The target is an ArsR family transcriptional regulator from Rhodobacterales.

Target sequence: MKENAAQAAAFLKVLAHEGRLMILCHLGAGERSVGELEALLDMRQAAVSQMLARLREEGFVKTRRDGKTIYYALNDGKAAHVIELLYSLFCEPDH

Starting nanobody, numbered sequentially along the chain: QVQLQESGGGLVQAGGSLRLSCAVSGIRSYTGNMYWYRQAPGKQRELVAIIRSNDTTEYADSAKGRFTISRDNTKNTVYLQMDNLKPEDTAVYYCNAEWFLRDYWGQGTQVTVSS

Modelled complex:
């Protein structure tokens, strides 16, 4: 029980960041390159890359290389479900 | 809940044109990848066209030069313009969207091309 709560808390701590949440929300609709995320978030490459590195390290996203471009996608599992719920609660209020 | 509804199918003579629509409901703004598939009688469902979140497009070899996928984000709708139709294009056409690792499919719209 304690071990499961610690895992859940660690998972939530990764999500307790506005930029990382925004990245995950955008990835909900499909994979995106770093350049696409920079434009969507209106943030510099360095900031986006740092957030993606943290998300990849924690298992929230996976990568695919296509030539010179790296695409990020949601990893299968818990993150997609949680972010979908947050999206429905905060990004689509009352219809 | 994301829902997809195709429309615009019908009967058309060879060489004619049709414009299919796929309306997305259940979310306020869908900007992700959208796909058109088709399934002819006795055949497996095949990919026809993709429009990605950055509006880049890809087409199956059978569709290149004749079909155009596009989107109107103000209407939350994706289109497939089909020109110079051939009897081989006869199929049920489906739109497909991926949303948080789940695939959503419309019910399909029948396209029939007579010779």
């Amino acid at each position: 029980m304690k071990e499961n709560a610690a895992q859940a808390a660690a998972f939530l701590k990764v999500l307790a960041h506005e930029g990382r949440l925004m990245i995950l929300c955008h990835l909900g609709a499909g994979e995106r390159s770093v350049g696409e995320l920079e434009a969507l978030l209106d943030m510099r490459q360095a900031a986006v890359s740092q957030m993606l590195a943290r998300l990849r390290e924690e298992g929230f996203v996976k990568t695919r290389r296509d030539g010179k471009t790296i695409y990020y996608a949601l990893n299968d599992g818990k993150a997609a479900h949680v972010i979908e719920l947050l999206y429905s609660l905060f990004c689509e209020p009352d219809h | 809940q994301v829902q997809l509804q195709e429309s615009g199918g019908g009967l058309v003579q060879a060489g004619g044109s049709l414009r299919l629509s796929c309306a997305v409901s259940g979310i306020r703004s869908y900007t992700g990848n959208m796909y058109w598939y088709r399934q002819a009688p006795g055949k497996q469902r095949e990919l026809v066209a993709i429009i990605r979140s950055n509006d880049t497009t890809e087409y199956a070899d059978s569709a290149k030069g004749r079909f155009t996928i596009s989107r109107d984000n103000t209407k939350n709708t994706v289109y497939l313009q089909m020109d110079n139709l051939k009897p081989e294009d006869t199929a049920v056409y489906y739109c497909n969207a991926e949303w948080f690792l789940r695939d959503y499919w419309g019910q399909g719209t029948q396209v029939t091309v007579s010779s």

All structures and binding effects described here come from computation, not from measurement.

## Design 1: I27L

Binder residue I27, in the CDR1 loop, only grazes target E92. Changing it to leucine is predicted to be harmless, and the starting nanobody remains the reference, the best design so far. L27 rests against target Y87, but that new contact brings no clear advantage.

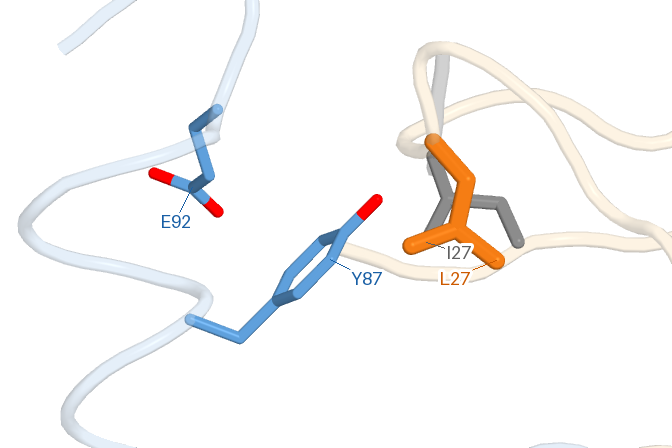
I27L near target Y87 and E92, with the old side chain in gray, the new one in orange and target residues in blue. In every panel, a dashed line is a polar contact in that particular model; the text counts only contacts that most of the models share.

## Design 2: I27R, Y30D, T31S

These substitutions alter CDR1 residues that lightly touch target E92, A29 and R32, respectively. The design ranks lower and cannot be placed reliably on the target. Such faint original contacts do not explain the loss, though the added charges may unsettle the loop.

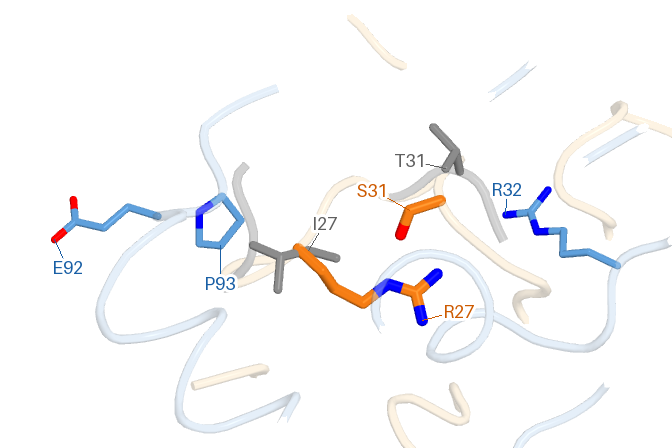
I27R and T31S with target R32, E92 and P93.

## Design 3: S53E, F100I

In CDR2, S53 hydrogen-bonds to target R32. In CDR3, F100 nestles among target C25, G28, L74, A80, I83, E84 and Y87, and its backbone bonds to that of G28.

Replacing both is expected to hurt, and the binding geometry becomes uncertain. Isoleucine may fill the ring's space poorly, or glutamate may be unwelcome near target E36.

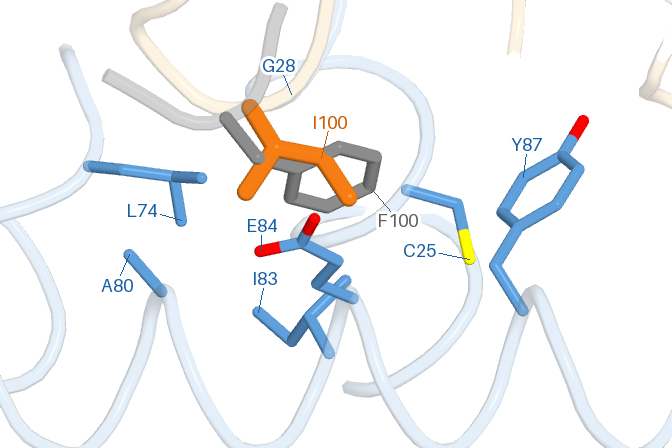
F100I among target C25, G28, L74, A80, I83, E84 and Y87.

## Design 4: F100D

Here binder F100 changes alone, putting aspartate where the ring meets target L74, I83 and Y87. Predicted binding is sharply reduced, with no dependable model of the complex. This largely nonpolar pocket probably needs a bulky hydrophobic group. Aspartate would leave it underfilled and bring a negative charge close to target E84.

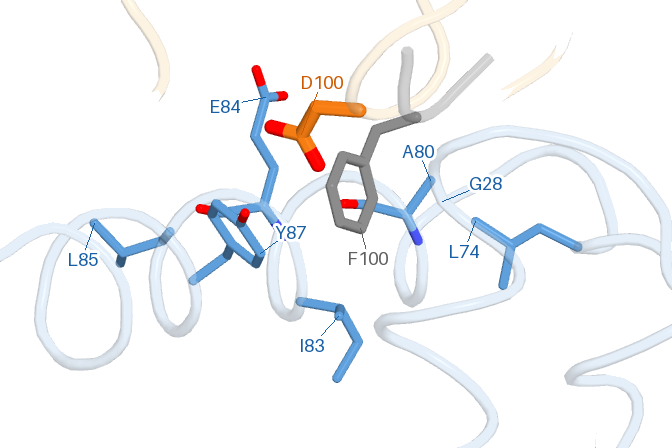
F100D overlaid on the reference pose, with target G28, L74, I83, E84 and Y87.

## Design 5: G26L, N33L, L101K

In CDR1, G26 and N33 just brush target E92 and A29, respectively, while L101 in CDR3 lies against target L74, D76 and A80. The combination ranks higher and becomes the reference.

K101 keeps the leucine's packing and adds a salt bridge to target D76 and a hydrogen bond to the L74 backbone, despite the nearby positive charge of target K62. L33 forms a backbone-to-backbone bond with target A29, while L26 has no lasting contact. Elsewhere, binder Y30 bonds to the target's A29 backbone, R52 meets target Y71, and S53 bonds to target E36.

Lysine plausibly suits this spot because it has both a greasy stem and a charged tip, though the gain belongs to the substitutions as a group.

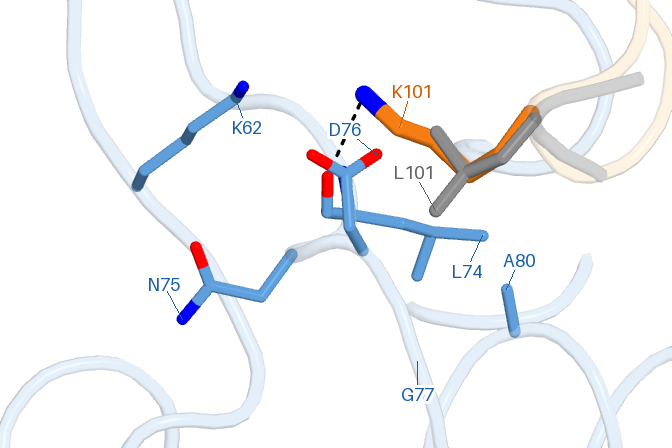
L101K beside target K62, L74, D76 and A80.

## Design 6: T31S, G32N, W99Y

Binder T31 skims target R32 and L40, binder G32 skims target A29 and R32, and W99 in CDR3 covers target G28, A29 and Y87. The result is a large predicted loss, without a trustworthy pose. Tyrosine may cover too little of the surface under tryptophan, or CDR1 may need glycine's small size at position 32.

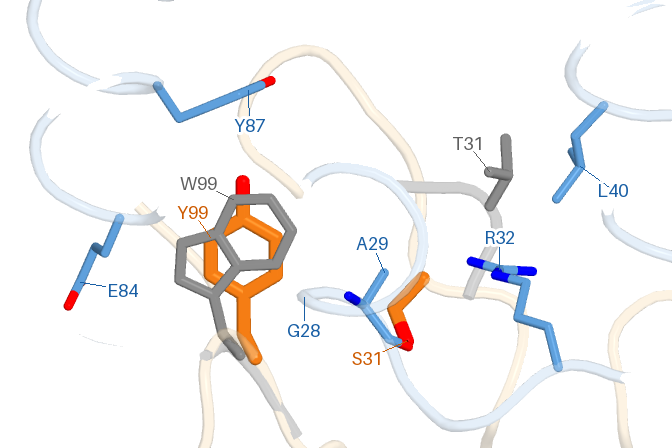
W99Y and T31S with target G28, A29, R32, L40 and Y87.

## Design 7: R52N, E58K, K101L

In CDR2, R52 forms a salt bridge with target E31 and leans on Y71, close to the like-charged R64. Binder E58 sits near another acid, target D66, and K101 pairs with target D76.

This design ranks far lower, and its placement is unresolved. E58K could in principle relieve a repulsion, but giving up both salt bridges probably costs more.

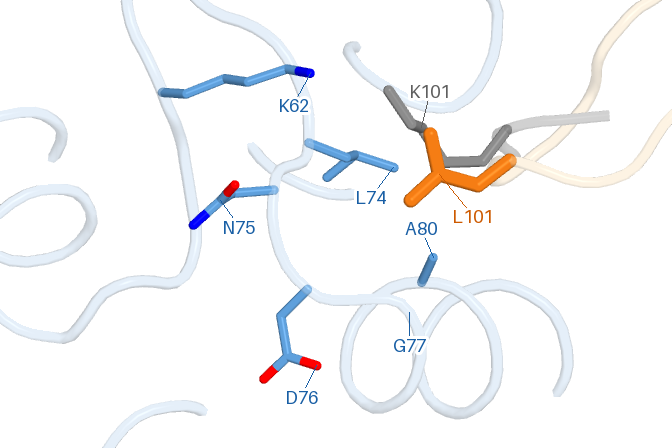
K101L with target K62, L74, D76 and A80.

## Design 8: R52T, N54H

Both substitutions fall in CDR2, where R52 engages target E31 and Y71, and N54 rests on target E36. Together they are predicted to be very harmful, and no convincing complex emerges. Threonine lacks the reach and charge to pair with E31 as arginine does, which may explain the loss, although histidine could contribute.

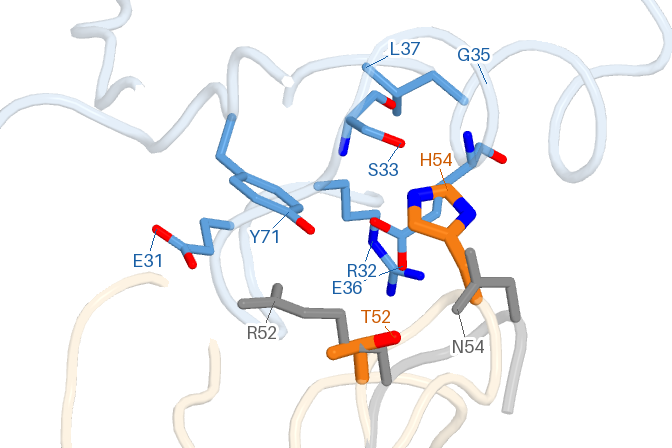
R52T and N54H overlaid on the reference pose, with target E31, R32, E36 and Y71.

## Design 9: I27W, S29V, L33I

Binder I27 and S29 make glancing contact with target E92 and Y87, respectively, and the L33 backbone bonds to target A29. Predicted binding falls steeply. There is no reliable structure to show why, but a bulky tryptophan and side chains that branch next to the backbone could distort CDR1.

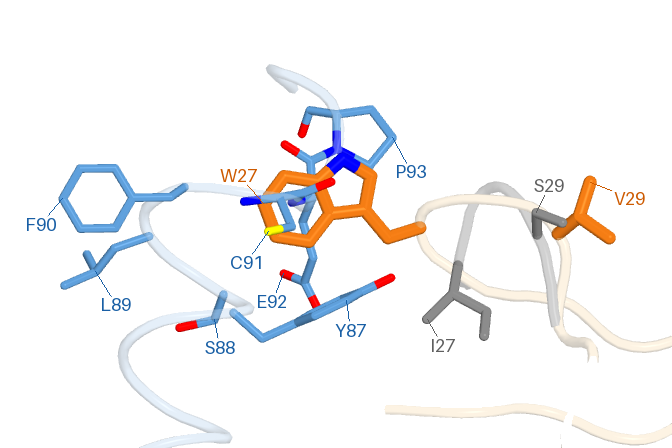
I27W and S29V overlaid on the reference pose, near target Y87, C91, E92 and P93.

## Design 10: S29Y, L33Y, F100M

Binder S29 lies at the edge of target Y87, L33 bonds to the target's A29 backbone, and F100 fills the pocket by target L74 and I83. The design is expected to hurt binding badly, and its pose is uncertain. Flexible methionine may be a poor stand-in for a flat ring, and the tyrosines may crowd CDR1.

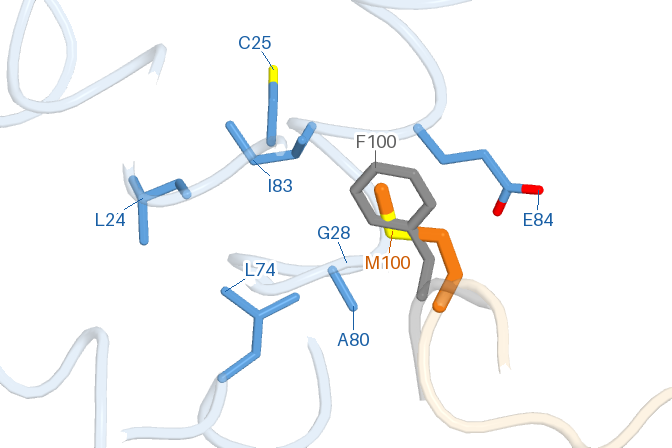
F100M among target L24, C25, G28, L74, A80, I83 and E84.

## Design 11: T31A

Alanine trims binder T31, which touches target R32 and L40 only lightly. This ranks lower. The A31 backbone gains a hydrogen bond to target R32, but binder Y30 loses its bond to the target's A29 backbone. A small polar side chain at position 31 may help keep the neighboring tyrosine in place.

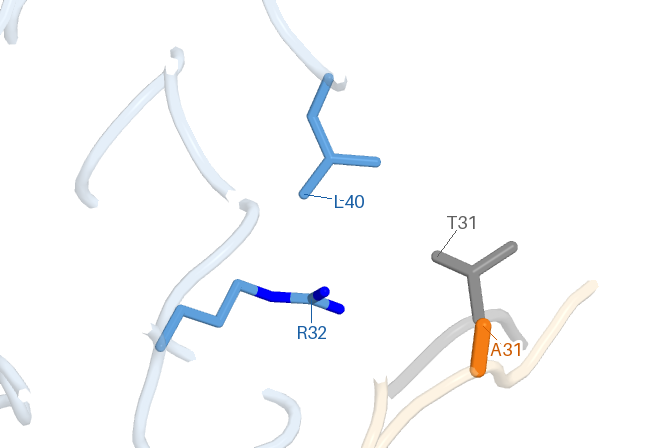
T31A beside target R32 and L40.

## Design 12: G32E

Glutamate replaces binder G32, which sits just within reach of target A29 and R32. The outcome is a predicted loss.

E32 forms a salt bridge with target R32 and presses on A29, and binder R28 now meets target Y87. However, binder Y30 loses its packing and hydrogen bond with target A29, and L33 loses its backbone bond there. The new charge pair seems to come at the expense of the loop's close fit.

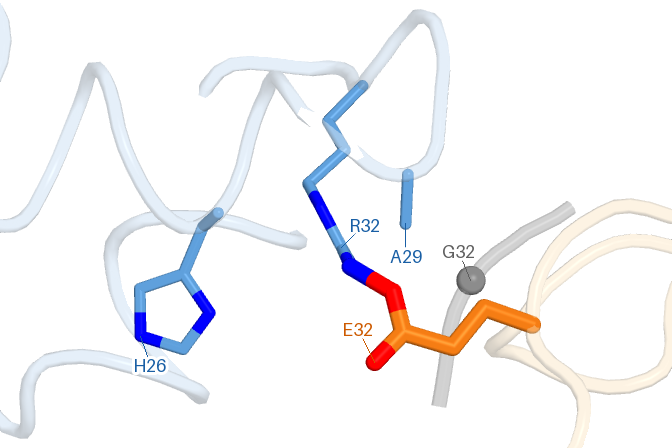
G32E with target H26, A29 and R32.

## Design 13: T31S, S53G

Binder T31 grazes target R32 and L40, while S53 hydrogen-bonds to target R32 and E36. Shrinking both is predicted to be helpful, and this design becomes the reference.

S31 still brushes target R32. G53 gives up the serine's side-chain bonds but keeps the backbone bond to target E36, and binder R28 gains packing against target P93. The contacts do not readily explain the improvement, though glycine may let CDR2 settle more comfortably.

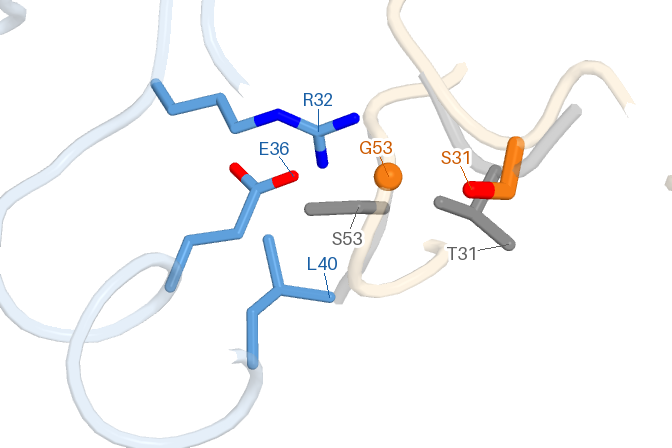
S53G and T31S with target R32, E36 and L40.

## Design 14: S31N

The binder's new S31, in faint contact with target R32, changes to asparagine. Predicted binding is improved, so N31 is carried into the reference. It hydrogen-bonds to target R32, probably because its amide oxygen reaches the arginine more easily than the hydroxyl of serine or threonine does. Alanine has no side-chain acceptor to offer.

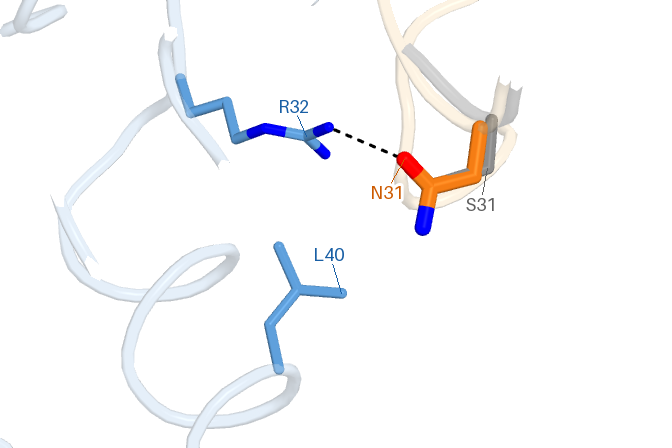
S31N beside target R32 and L40.

## Design 15: R52N, F100L

In the reference, binder R52 pairs with target E31 and both packs against and hydrogen-bonds to Y71. F100 occupies the pocket lined by target G28, L74, I83, E84 and Y87.

The double substitution ranks far lower and yields no credible pose. Losing either the salt bridge or the aromatic ring could be responsible, and their effects cannot be separated here.

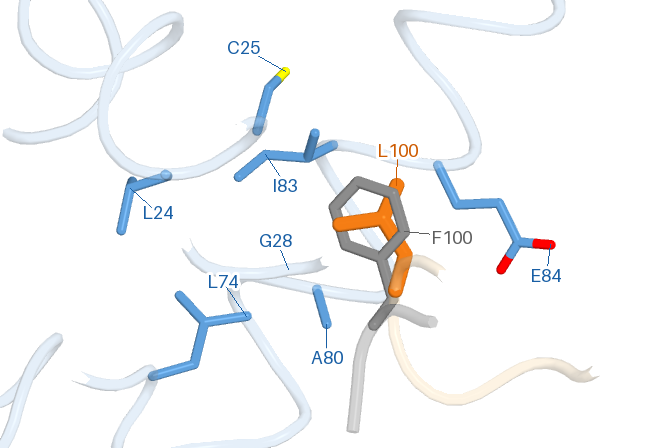
F100L among target L24, C25, G28, L74, A80, I83 and E84.

## Design 16: L33N, M34I, K101L

Binder L33, backbone-bonded to target A29, and K101, paired with target D76, return to their starting identities. M34, which has no stable target contact, becomes isoleucine. Predicted binding is reduced.

N33 keeps the backbone bond, so that bond does not require leucine, and adds another to the target's E31 backbone. L101 preserves the packing but loses the salt bridge and the bond to target L74. Binder G53 also loses its bond to target E36, and F100 its contact with target Y87. The missing lysine tip is a likely contributor.

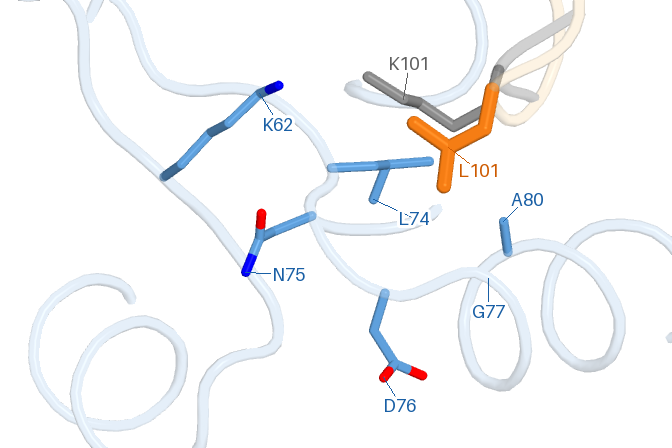
K101L next to target K62, L74, D76 and A80.

## Design 17: N31H, K101M, R102E

Binder N31 bonds to target R32, K101 pairs with target D76, and R102, initially salt-bridged to target E84, now only skims target H81. These changes bring a large predicted loss and leave the pose in doubt. Removing positive charges and adding a negative one probably makes CDR3 a poor match for the acidic D76 and E84.

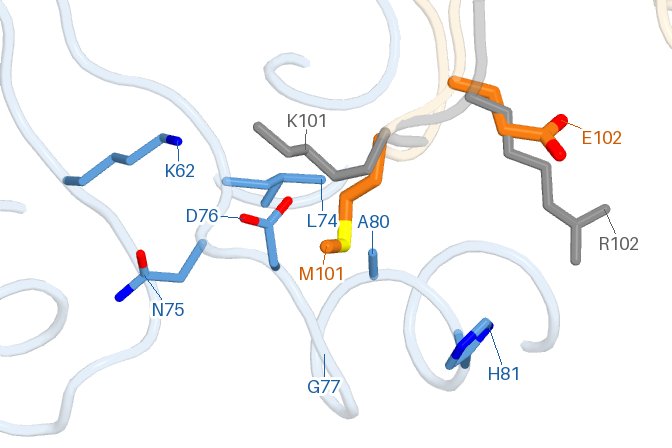
K101M and R102E overlaid on the reference pose, with target K62, L74, D76, A80 and H81.

## Design 18: N31E, F100M, K101V

This design changes the binder's N31, bonded to target R32, along with the pocket-filling F100 and K101, the partner of target D76. It ranks far lower.

Binder E31 scarcely reaches target R32 despite their opposite charges. M100 keeps the backbone bond to target G28 but loses packing against L74 and Y87. V101 packs without lysine's polar bonds, and G53 loses its bond to target E36. The loss probably reflects several contacts weakening at once.

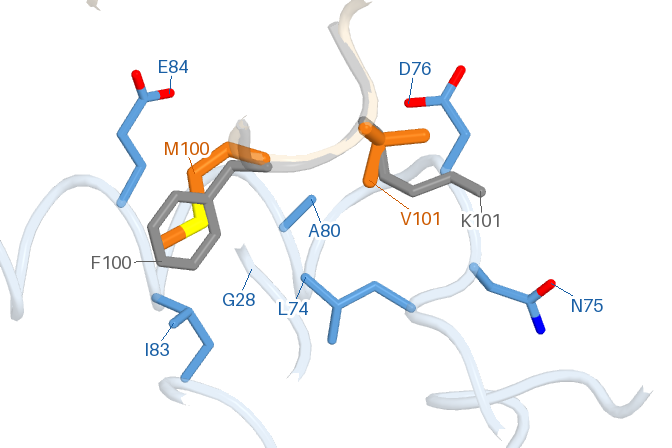
F100M and K101V with target G28, L74, D76, A80, I83 and E84.

## Design 19: R28W, Y30D

Binder R28 lies against target P93 and bonds through its backbone to E92, while Y30 rests on target A29 and bonds to its backbone. Replacing them is predicted to be very harmful.

W28 packs against target Y87 instead, D30 merely brushes target R32, and binder L33 picks up contact with target G30. These new contacts apparently cannot make up for those lost.

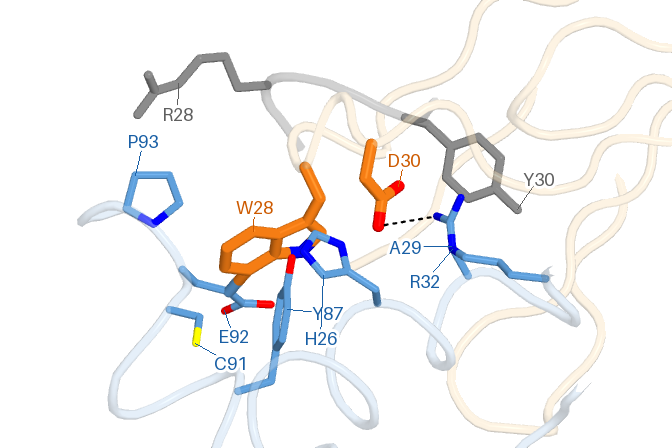
R28W and Y30D, with the reference overlaid on the new pose, near target A29, R32, Y87, E92 and P93.

## The overall best design

Design 14 is the best of the series: QVQLQESGGGLVQAGGSLRLSCAVSLIRSYNGLMYWYRQAPGKQRELVAIIRGNDTTEYADSAKGRFTISRDNTKNTVYLQMDNLKPEDTAVYYCNAEWFKRDYWGQGTQVTVSS

It carries G26L, T31N, N33L, S53G and L101K and ranks far higher than the starting nanobody. Its interface is predicted with moderate confidence.

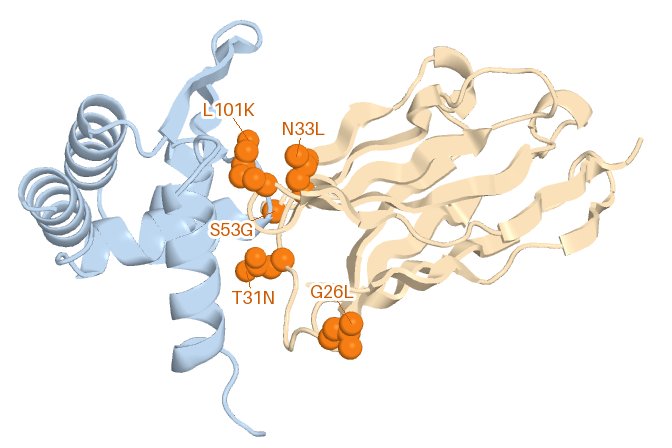
The final complex, with the target in pale blue, the binder in pale orange and side chains that differ from the start as orange spheres.

## What this target wants

In CDR3, the predictions favor phenylalanine at position 100, seated among target G28, L74, I83, E84 and Y87. Every design that replaces it ranks lower, although only aspartate is tested alone. The best designs flank it with W99, covering target G28, A29 and Y87, and K101, which combines packing with a salt bridge to target D76.

In CDR2, they favor R52 facing target E31 and Y71, and glycine at 53 beside target E36. Support for these residues, as for W99 and K101, comes from combined substitutions. In CDR1, the preferred pattern is asparagine at 31 to reach target R32 and glycine at 32, with Y30 and the backbone of residue 33 holding target A29.

The predictions argue against acidic residues at the CDR3 tip, shortening R52, and crowding CDR1. A new contact, even a salt bridge, is expected to be a poor trade if it costs that loop its bonds to the target's backbone.